Biochemist: This site mixes charged side chains, loop backbone and nonpolar groups, so a binder has to cover it without stranding polar atoms away from water. The target is a UPF0033 domain-containing protein from Bacillales, and the binder is an antibody Fv, numbered sequentially along each chain.

Target: MTARIEPDHTYDAGPTGCGELIMNLFLTMKKMRNEQVIKVISYDPGAREDIPAWCRLQNHLLLKREDEGKVSQYYIQKKMSHR

Starting design: VH: QVQLVQSGAEVKKPGASVKVSCKASGYTFTTYGINWMRQAPGQGLEWMGWIFTSSGIAKYADKFQGRVTFTLDTSISTAYMELSRLRSDDTAVYYCARIRRGQYGFAYWGQGTLVTVSS VL: DVVMTQSPLSLPVTLGQPASISCRSSQSLEDFFGNINLHWYLQKPGQSPQLLIYKASNRASGVPDRFSGSGSGTDFTLKISRVEAEDVGVYYCMQKDDTSVTFGQGTKLEIK

A model of the two together, with the target as the first chain:
Amino acid sequence: MTARIEPDHTYDAGPTGCGELIMNLFLTMKKMRNEQVIKVISYDPGAREDIPAWCRLQNHLLLKREDEGKVSQYYIQKKMSHR
Amino acid sequence: QVQLVQSGAEVKKPGASVKVSCKASGYTFTTYGINWMRQAPGQGLEWMGWIFTSSGIAKYADKFQGRVTFTLDTSISTAYMELSRLRSDDTAVYYCARIRRGQYGFAYWGQGTLVTVSS
Amino acid sequence: DVVMTQSPLSLPVTLGQPASISCRSSQSLEDFFGNINLHWYLQKPGQSPQLLIYKASNRASGVPDRFSGSGSGTDFTLKISRVEAEDVGVYYCMQKDDTSVTFGQGTKLEIK
């Protein structure tokens, strides 16, 4: 049995700062089904603070963060809002 | 007002290297990546890669992997493209470009830098 | 890699008449966010490329309304309703996702 997370979607942000990245995530995750997972690849050091904070604000579950040098990857699961 | 101003034309021999600069003004340099394109005489546009100015992380098009290097000097809001082991078919105008917020197309282009590689 | 194919490659047009340029991609250009990552540029003689249309159908700032873009999926069209002398140059379609960029071959528009 593997613990590998298989995302339903992948977003590689490229040379996009985390402000625009977060806006894209907000709009996109509204379209995702509950429990689906998106993998986000960021090249902005600021994402390490901003993405986890955004997940908490939106009540989405940050399943995993992986770092390779200055590149960071986030596995985010959409959770149903009951509030 | 956003501007990208490139260094002047260069003449090089095969086997040499060239380094083109792109100085940005009118915005916070670390907010947007810089993309590099080239255009051989009478030919179309070809993408070479990008560098993200906040992190210094670069991605290169497969064709240029191993021969091109992108670097930054953020203290003077400048990006650089260095192409090594030049060949005659590297003769081209080299451009830097940046997106406009929310549009995803390259709204701002440098004026171009002609690099001529000849024996 | 995404392949972008333009037609025609050469487009002689009578002044004041309409012009149409086709661009086809080897795969859909709609991303997960719902954006159509297809852009059009004009390169006038001796100049840098200038953005005409972004996201398939949106005119860039300062672009006259005689230019329009349309299409979805893999088929896209740039139209000029009435060609003017200043429209002479080479037109490029371009796909851009956040990791790669591909241009069409270019369409040279000339007044005949």

Structural biologist: The structures and outcomes here all come from computational prediction, with no assay behind them. Each step is compared with the reference, the best design so far. Binder residues carry VH or VL, and all others are the target's.

Biochemist: We begin with VL F33→L in CDR-L1 and VL D98→E in CDR-L3. What do the original residues touch?

Structural biologist: The starting design cannot be placed reliably enough to say. The pair is expected to enhance affinity and becomes the reference. VL L33 rests against L27 and T28, and VL E98 against D12. A nonpolar fit on the helix may help, but neither edit is isolated.

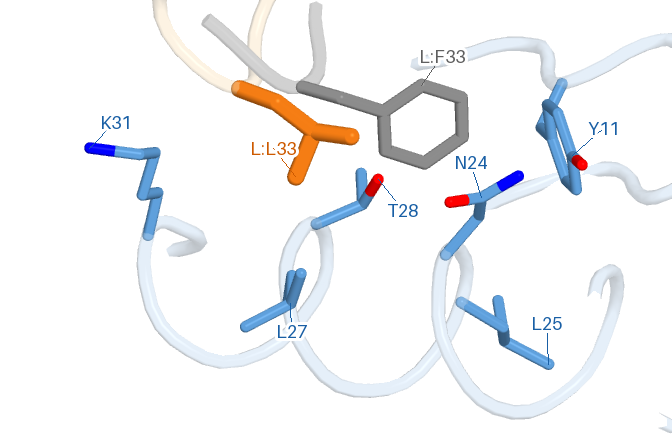
VL F33→L near L27 and T28, with the old side chain gray, the new one orange and target residues blue. In every panel, a dashed line is a polar contact in that particular model; a bond that most other predictions lack is treated as absent in the text.

Biochemist: VH S55, in CDR-H2, hydrogen-bonds to the Y43 backbone and touches P45, while VL E98 meets D12. What about VH S55→E with VL E98→R?

Structural biologist: That is expected to reduce affinity, so the reference stands. The model no longer settles on a placement. Arginine near D12 looks attractive, but glutamate cannot donate serine's hydrogen bond. Either edit could be responsible.

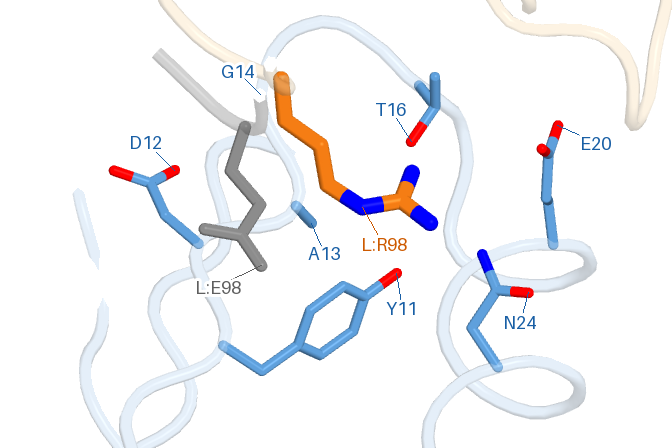
VL E98→R near D12, A13 and G14.

Biochemist: VH W50 lies against G14, P15 and Y43, whereas VH Q103 in CDR-H3 has no consistent partner. How do VH W50→I and VH Q103→N fare?

Structural biologist: They are predicted to be severely damaging and are dropped. No dependable complex emerges. Losing the broad indole face against the target's loops is the likelier cause, though the edits come together.

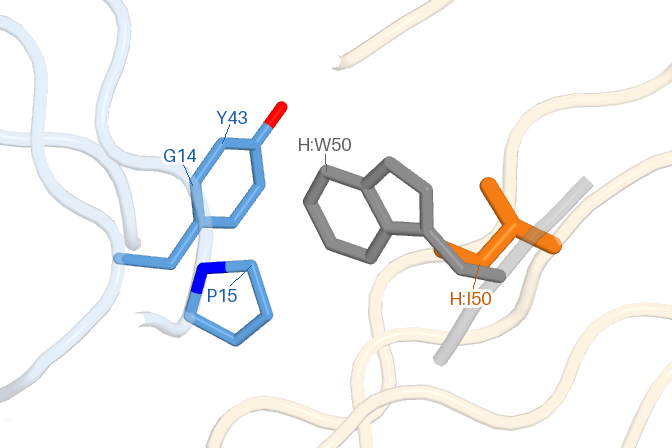
VH W50→I beside G14, P15 and Y43.

Biochemist: VH F52 contacts P15, T16, Y43 and D44. What does adding a hydroxyl with VH F52→Y do?

Structural biologist: The variant is expected to be a stronger binder and is carried forward. The ring keeps its contacts, and the residue gains hydrogen bonds to D44 and the G17 backbone. Those partners probably repay the cost of taking a hydroxyl out of water.

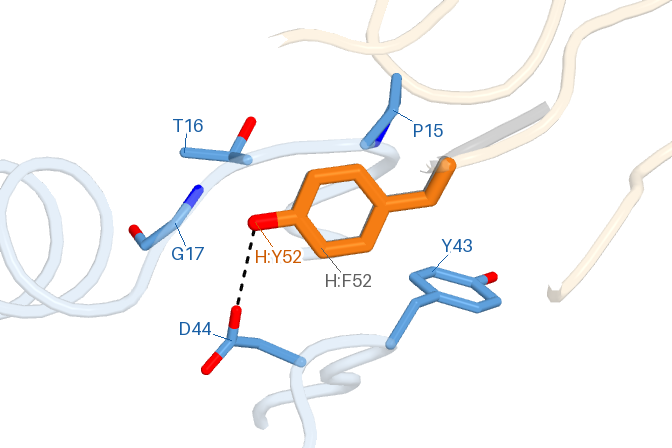
VH F52→Y among P15, T16, G17, Y43 and D44.

Biochemist: And VL L33→D, where the leucine touches L27 and T28?

Structural biologist: It is expected to reduce affinity sharply, so leucine stays. The binder's position becomes uncertain. Aspartate presumably loses the nonpolar contact and puts a charge where it is poorly compensated.

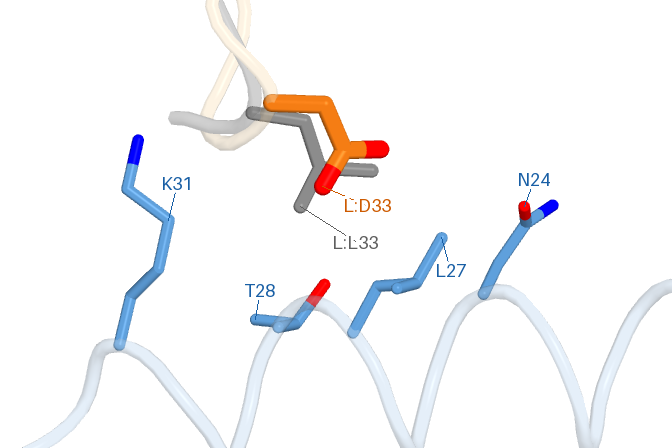
VL L33→D near L27, T28 and K31, with the variant overlaid on the earlier design's pose.

Biochemist: VH I57 sits against Y43, K70 and V71, and VL F32 against H9, T28, K31 and M32. What follows from VH I57→N plus VL F32→M?

Structural biologist: This is expected to be a weaker binder, and neither edit is kept. VH N57 hydrogen-bonds to the Y43 and K70 backbones but loses V71, while VL M32 retains only H9 and T28. The new bonds apparently fail to offset thinner packing at one or both positions.

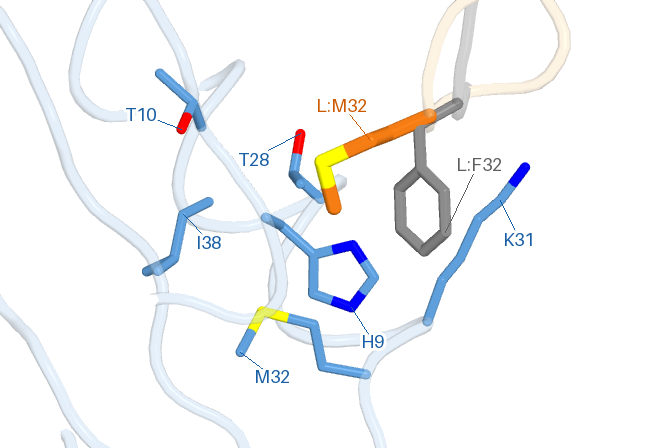
VL F32→M near H9, T28, K31 and M32.

Biochemist: VH S54 only grazes D44 and P45, and VH G102 hardly reaches E20. What about VH S54→R with VH G102→Y?

Structural biologist: Together they are predicted to be advantageous, and both join the reference. VH R54 forms a salt bridge with D44 and touches P45, while VH Y102 lies against E20. Elsewhere, VH R101 gains a salt bridge to E20, and VL L33 reaches K31. Pairing the target's acids plausibly helps, but the credit cannot be divided.

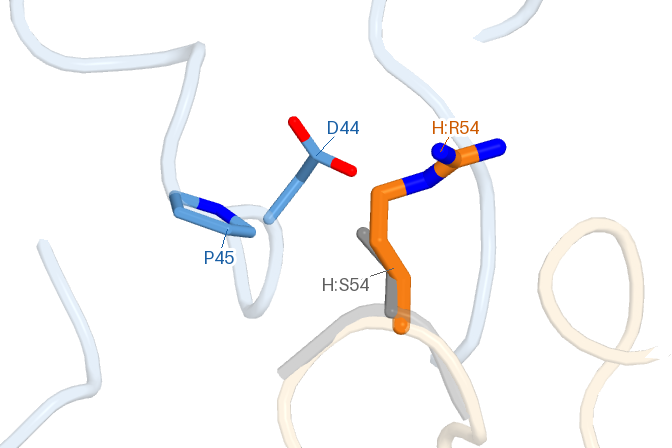
VH S54→R beside D44 and P45.

Biochemist: VL L33 now touches L27, T28 and K31. How does VL L33→Y compare?

Structural biologist: It is expected to reduce affinity and is set aside. Tyrosine keeps T28 but trades L27 and K31 for Y11 and N24. A compact aliphatic group may suit this helix surface better than a long, rigid ring.

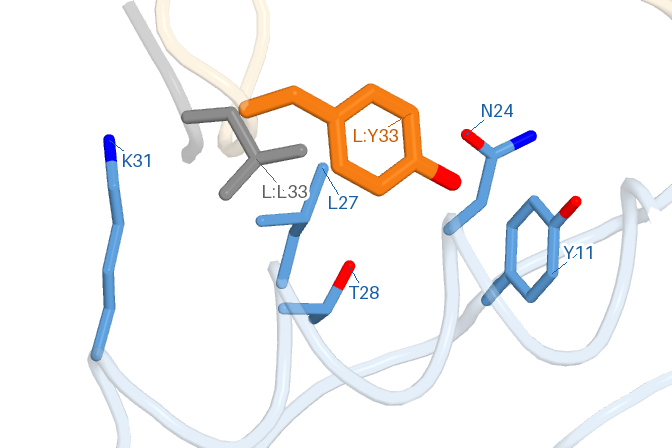
VL L33→Y near Y11, N24, L27, T28 and K31.

Biochemist: What if VH I57→N comes alone, replacing the isoleucine against Y43, K70 and V71?

Structural biologist: That step is predicted to be damaging, so isoleucine remains. Asparagine still touches Y43 and K70, but misses V71 and shows no backbone hydrogen bonds this time. This suggests that nonpolar reach toward V71 matters.

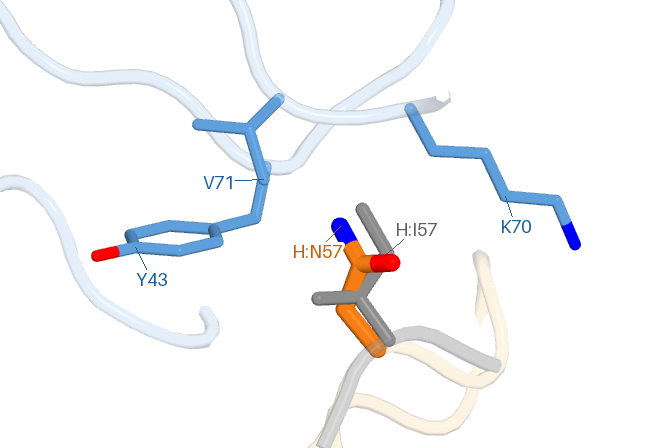
VH I57→N beside Y43, K70 and V71.

Biochemist: VH Y52 hydrogen-bonds to G17 and D44, and VH Y102 leans on E20. Suppose both revert, through VH Y52→F and VH Y102→G?

Structural biologist: The result is expected to be a weaker binder, so both tyrosines stay. VH F52 keeps the ring contacts without those bonds, and VH G102 has no stable partner. E20 also loses its salt bridge to VH R101 and its hydrogen bond to VH Y104, and VH R54 leaves P45. The earlier single edit implicates the missing VH Y52 hydroxyl, while the share of VH Y102 remains uncertain.

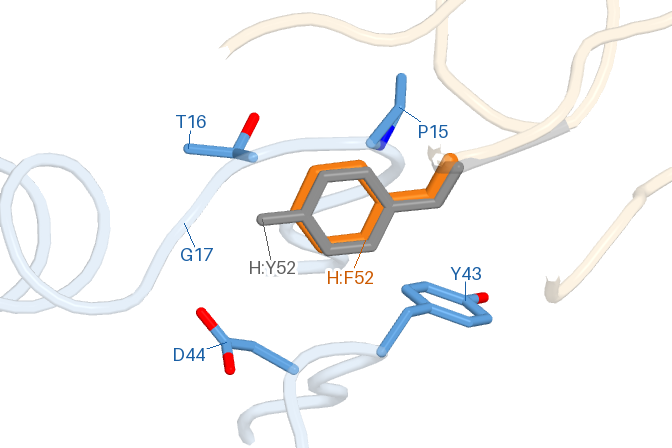
VH Y52→F among P15, T16, G17, Y43 and D44.

Biochemist: Back at the contact with Y43, K70 and V71, what does VH I57→T do?

Structural biologist: It is expected to reduce affinity and is not adopted. Threonine touches only Y43, although VH Y52 gains a hydrogen bond to the T16 backbone. Threonine branches like isoleucine but is shorter and more polar, so branching alone seems insufficient.

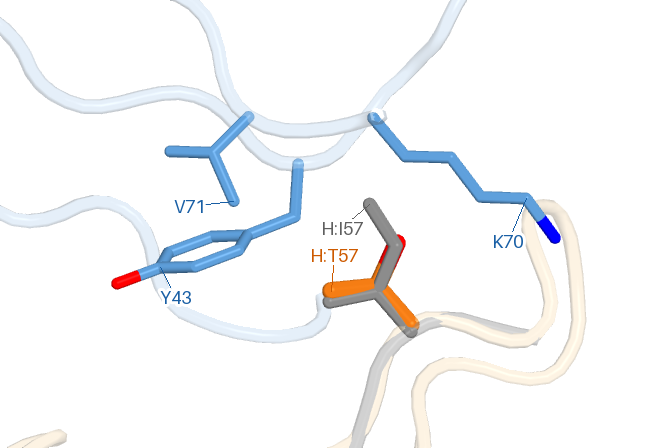
VH I57→T beside Y43, K70 and V71.

Biochemist: VH Y104 rests on E20 and hydrogen-bonds to both E20 and N24. What happens with VH Y104→N?

Structural biologist: It is predicted to be tolerated, with about the same result, and the reference is unchanged. Asparagine makes no persistent target contact, and VL L33 loses K31. The contacts do not explain why these losses cost so little.

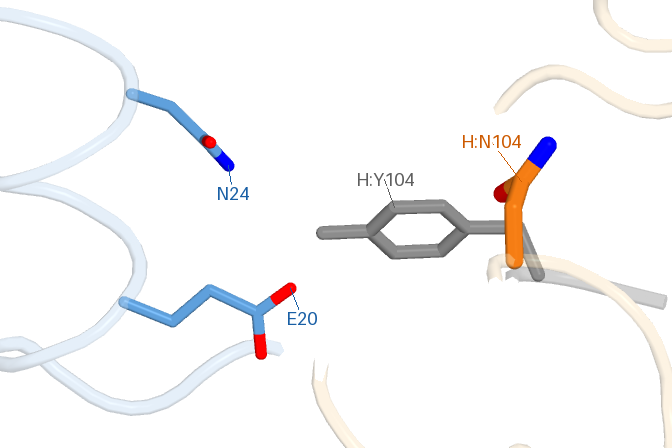
VH Y104→N near E20 and N24.

Biochemist: VL F32 covers H9, T28, K31 and M32, and its backbone hydrogen-bonds to K31. How about VL F32→I?

Structural biologist: Predicted affinity is essentially unchanged, and the reference keeps phenylalanine. Isoleucine touches just H9 and T28. A smaller hydrophobic group on those residues may be enough here.

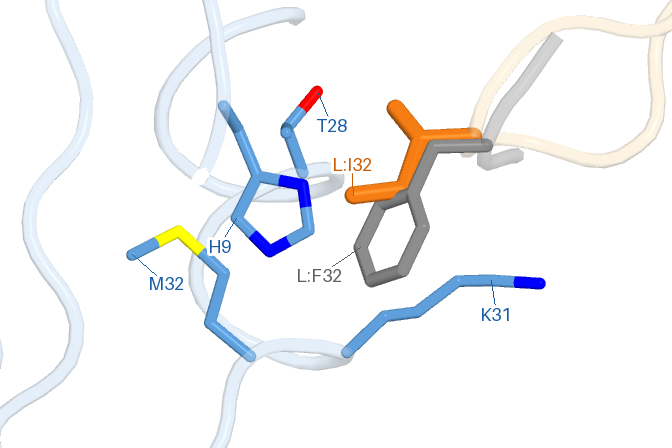
VL F32→I near H9, T28, K31 and M32.

Biochemist: VL G34 makes only glancing contact with K31. What comes of VL G34→V?

Structural biologist: It is expected to enhance affinity and enters the reference. Valine settles against N24. VL L33 gives up L27 and K31 for Y11, VL N35 also meets Y11, and VH R101 adds packing against E20. The benefit may come from both the added side chain and a reseating of CDR-L1.

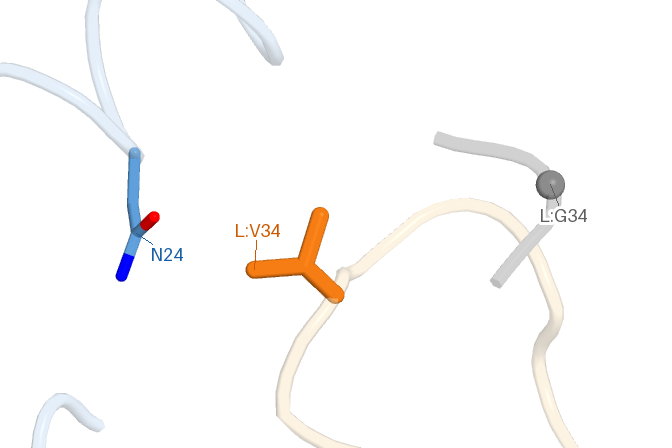
VL G34→V beside N24, with the old binder overlaid on the new pose.

Biochemist: VH S55 now hydrogen-bonds to the Y43 backbone and, through its own backbone, to K70. What does VH S55→E do alone?

Structural biologist: It is predicted to be highly damaging, so serine stays. Glutamate touches P45 and K70 and keeps the K70 bond, but loses the one to Y43. VH Y52 also loses its G17 bond, VH I57 leaves V71, and VH R101 packs less against E20. A long, charged side chain probably unsettles this closely fitted loop.

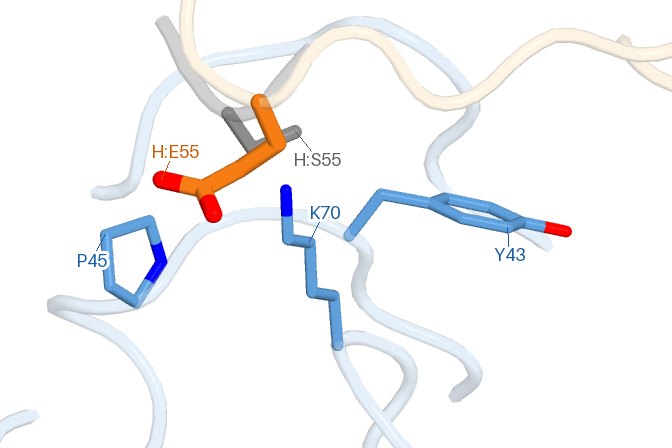
VH S55→E near Y43, P45 and K70.

Biochemist: VH Y52 lies against P15, T16, Y43 and D44, with hydrogen bonds to G17 and D44. And VH Y52→L?

Structural biologist: That is expected to be a much weaker binder and is discarded. There is no trustworthy arrangement from which to read contacts. Leucine lacks both the hydroxyl and the flat ring, and since phenylalanine preserves the packing, aromatic shape probably matters too.

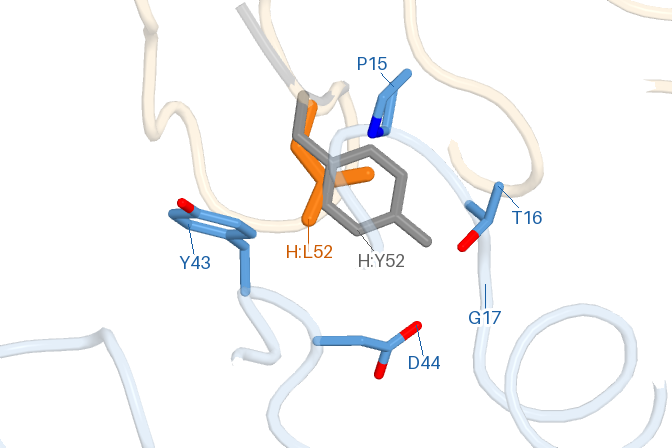
VH Y52→L among P15, T16, G17, Y43 and D44.

Biochemist: VH S55 bonds to Y43 and K70, while VL E98 runs along D12, A13 and G14. What about VH S55→T with VL E98→F?

Structural biologist: The pair is expected to reduce affinity greatly, and neither is retained. VH T55 keeps the Y43 bond and touches P45 but loses the K70 bond. VL F98 extends its contacts to P15, while VL F32 loses its backbone bond to K31. Crowding by the added methyl or the ring could be responsible, but the contacts do not clearly explain so large a loss.

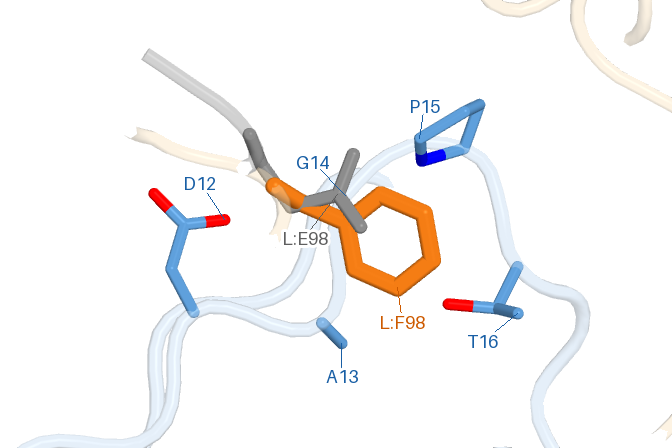
VL E98→F near D12, A13, G14 and P15.

Biochemist: What of VL F32→E, where the ring meets H9, T28, K31 and M32?

Structural biologist: It is predicted to be strongly damaging, so the reference holds. Glutamate contacts only H9, with a hydrogen bond. VL L33 shifts from Y11 to H9, VL V34 leaves N24, and VH Y104 loses its E20 bond. Given that isoleucine is tolerated, the likely problem is charge on a patch that prefers nonpolar cover.

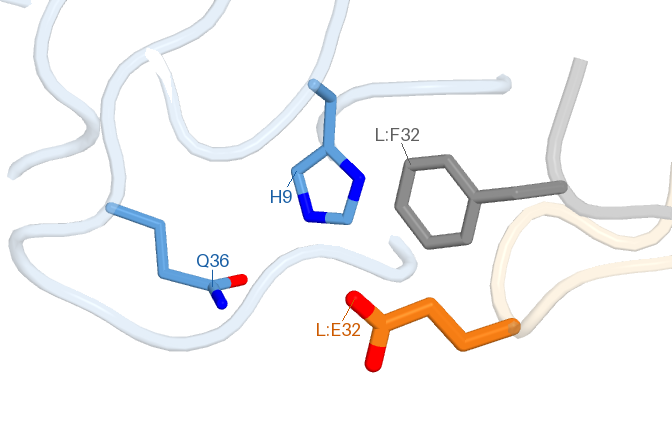
VL F32→E near H9 and Q36, with the old binder overlaid on the new pose.

Biochemist: Which design comes out best overall?

Structural biologist: The one carrying VH F52→Y, VH S54→R, VH G102→Y, VL F33→L, VL G34→V and VL D98→E. It is expected to be a far stronger binder than the start, and its interface is modelled with confidence.

Final design: VH: QVQLVQSGAEVKKPGASVKVSCKASGYTFTTYGINWMRQAPGQGLEWMGWIYTRSGIAKYADKFQGRVTFTLDTSISTAYMELSRLRSDDTAVYYCARIRRYQYGFAYWGQGTLVTVSS VL: DVVMTQSPLSLPVTLGQPASISCRSSQSLEDFLVNINLHWYLQKPGQSPQLLIYKASNRASGVPDRFSGSGSGTDFTLKISRVEAEDVGVYYCMQKDETSVTFGQGTKLEIK

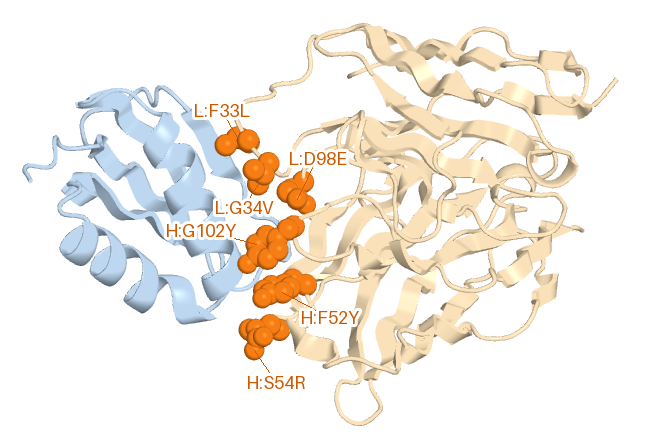
The final complex, with the target pale blue, the binder pale orange and side chains that differ from the start as orange spheres.

Biochemist: So what does this target want from a binder?

Structural biologist: The predictions favor a CDR-H2 fitted closely around P15, Y43 and D44. That means a ring and hydroxyl at VH Y52, a small hydrogen-bond donor at VH S55 and nonpolar reach at VH I57. The broad ring of VH W50 probably belongs here too.

They also favor a design with positive partners for the target's acids: VH R54 for D44, VH R101 for E20 and VH K59 for D12. No single edit isolates these, nor VH Y102 or VL E98. VH Y104 appears replaceable despite its hydrogen bonds.

Along the helix bearing N24 and T28, they favor hydrophobic cover from VL F32 or VL I32, with compact aliphatic groups at VL L33 and VL V34. They argue against acids in place of VL F32, VL L33 or VH S55, short polar replacements for VH I57, and loss of the ring at VH Y52.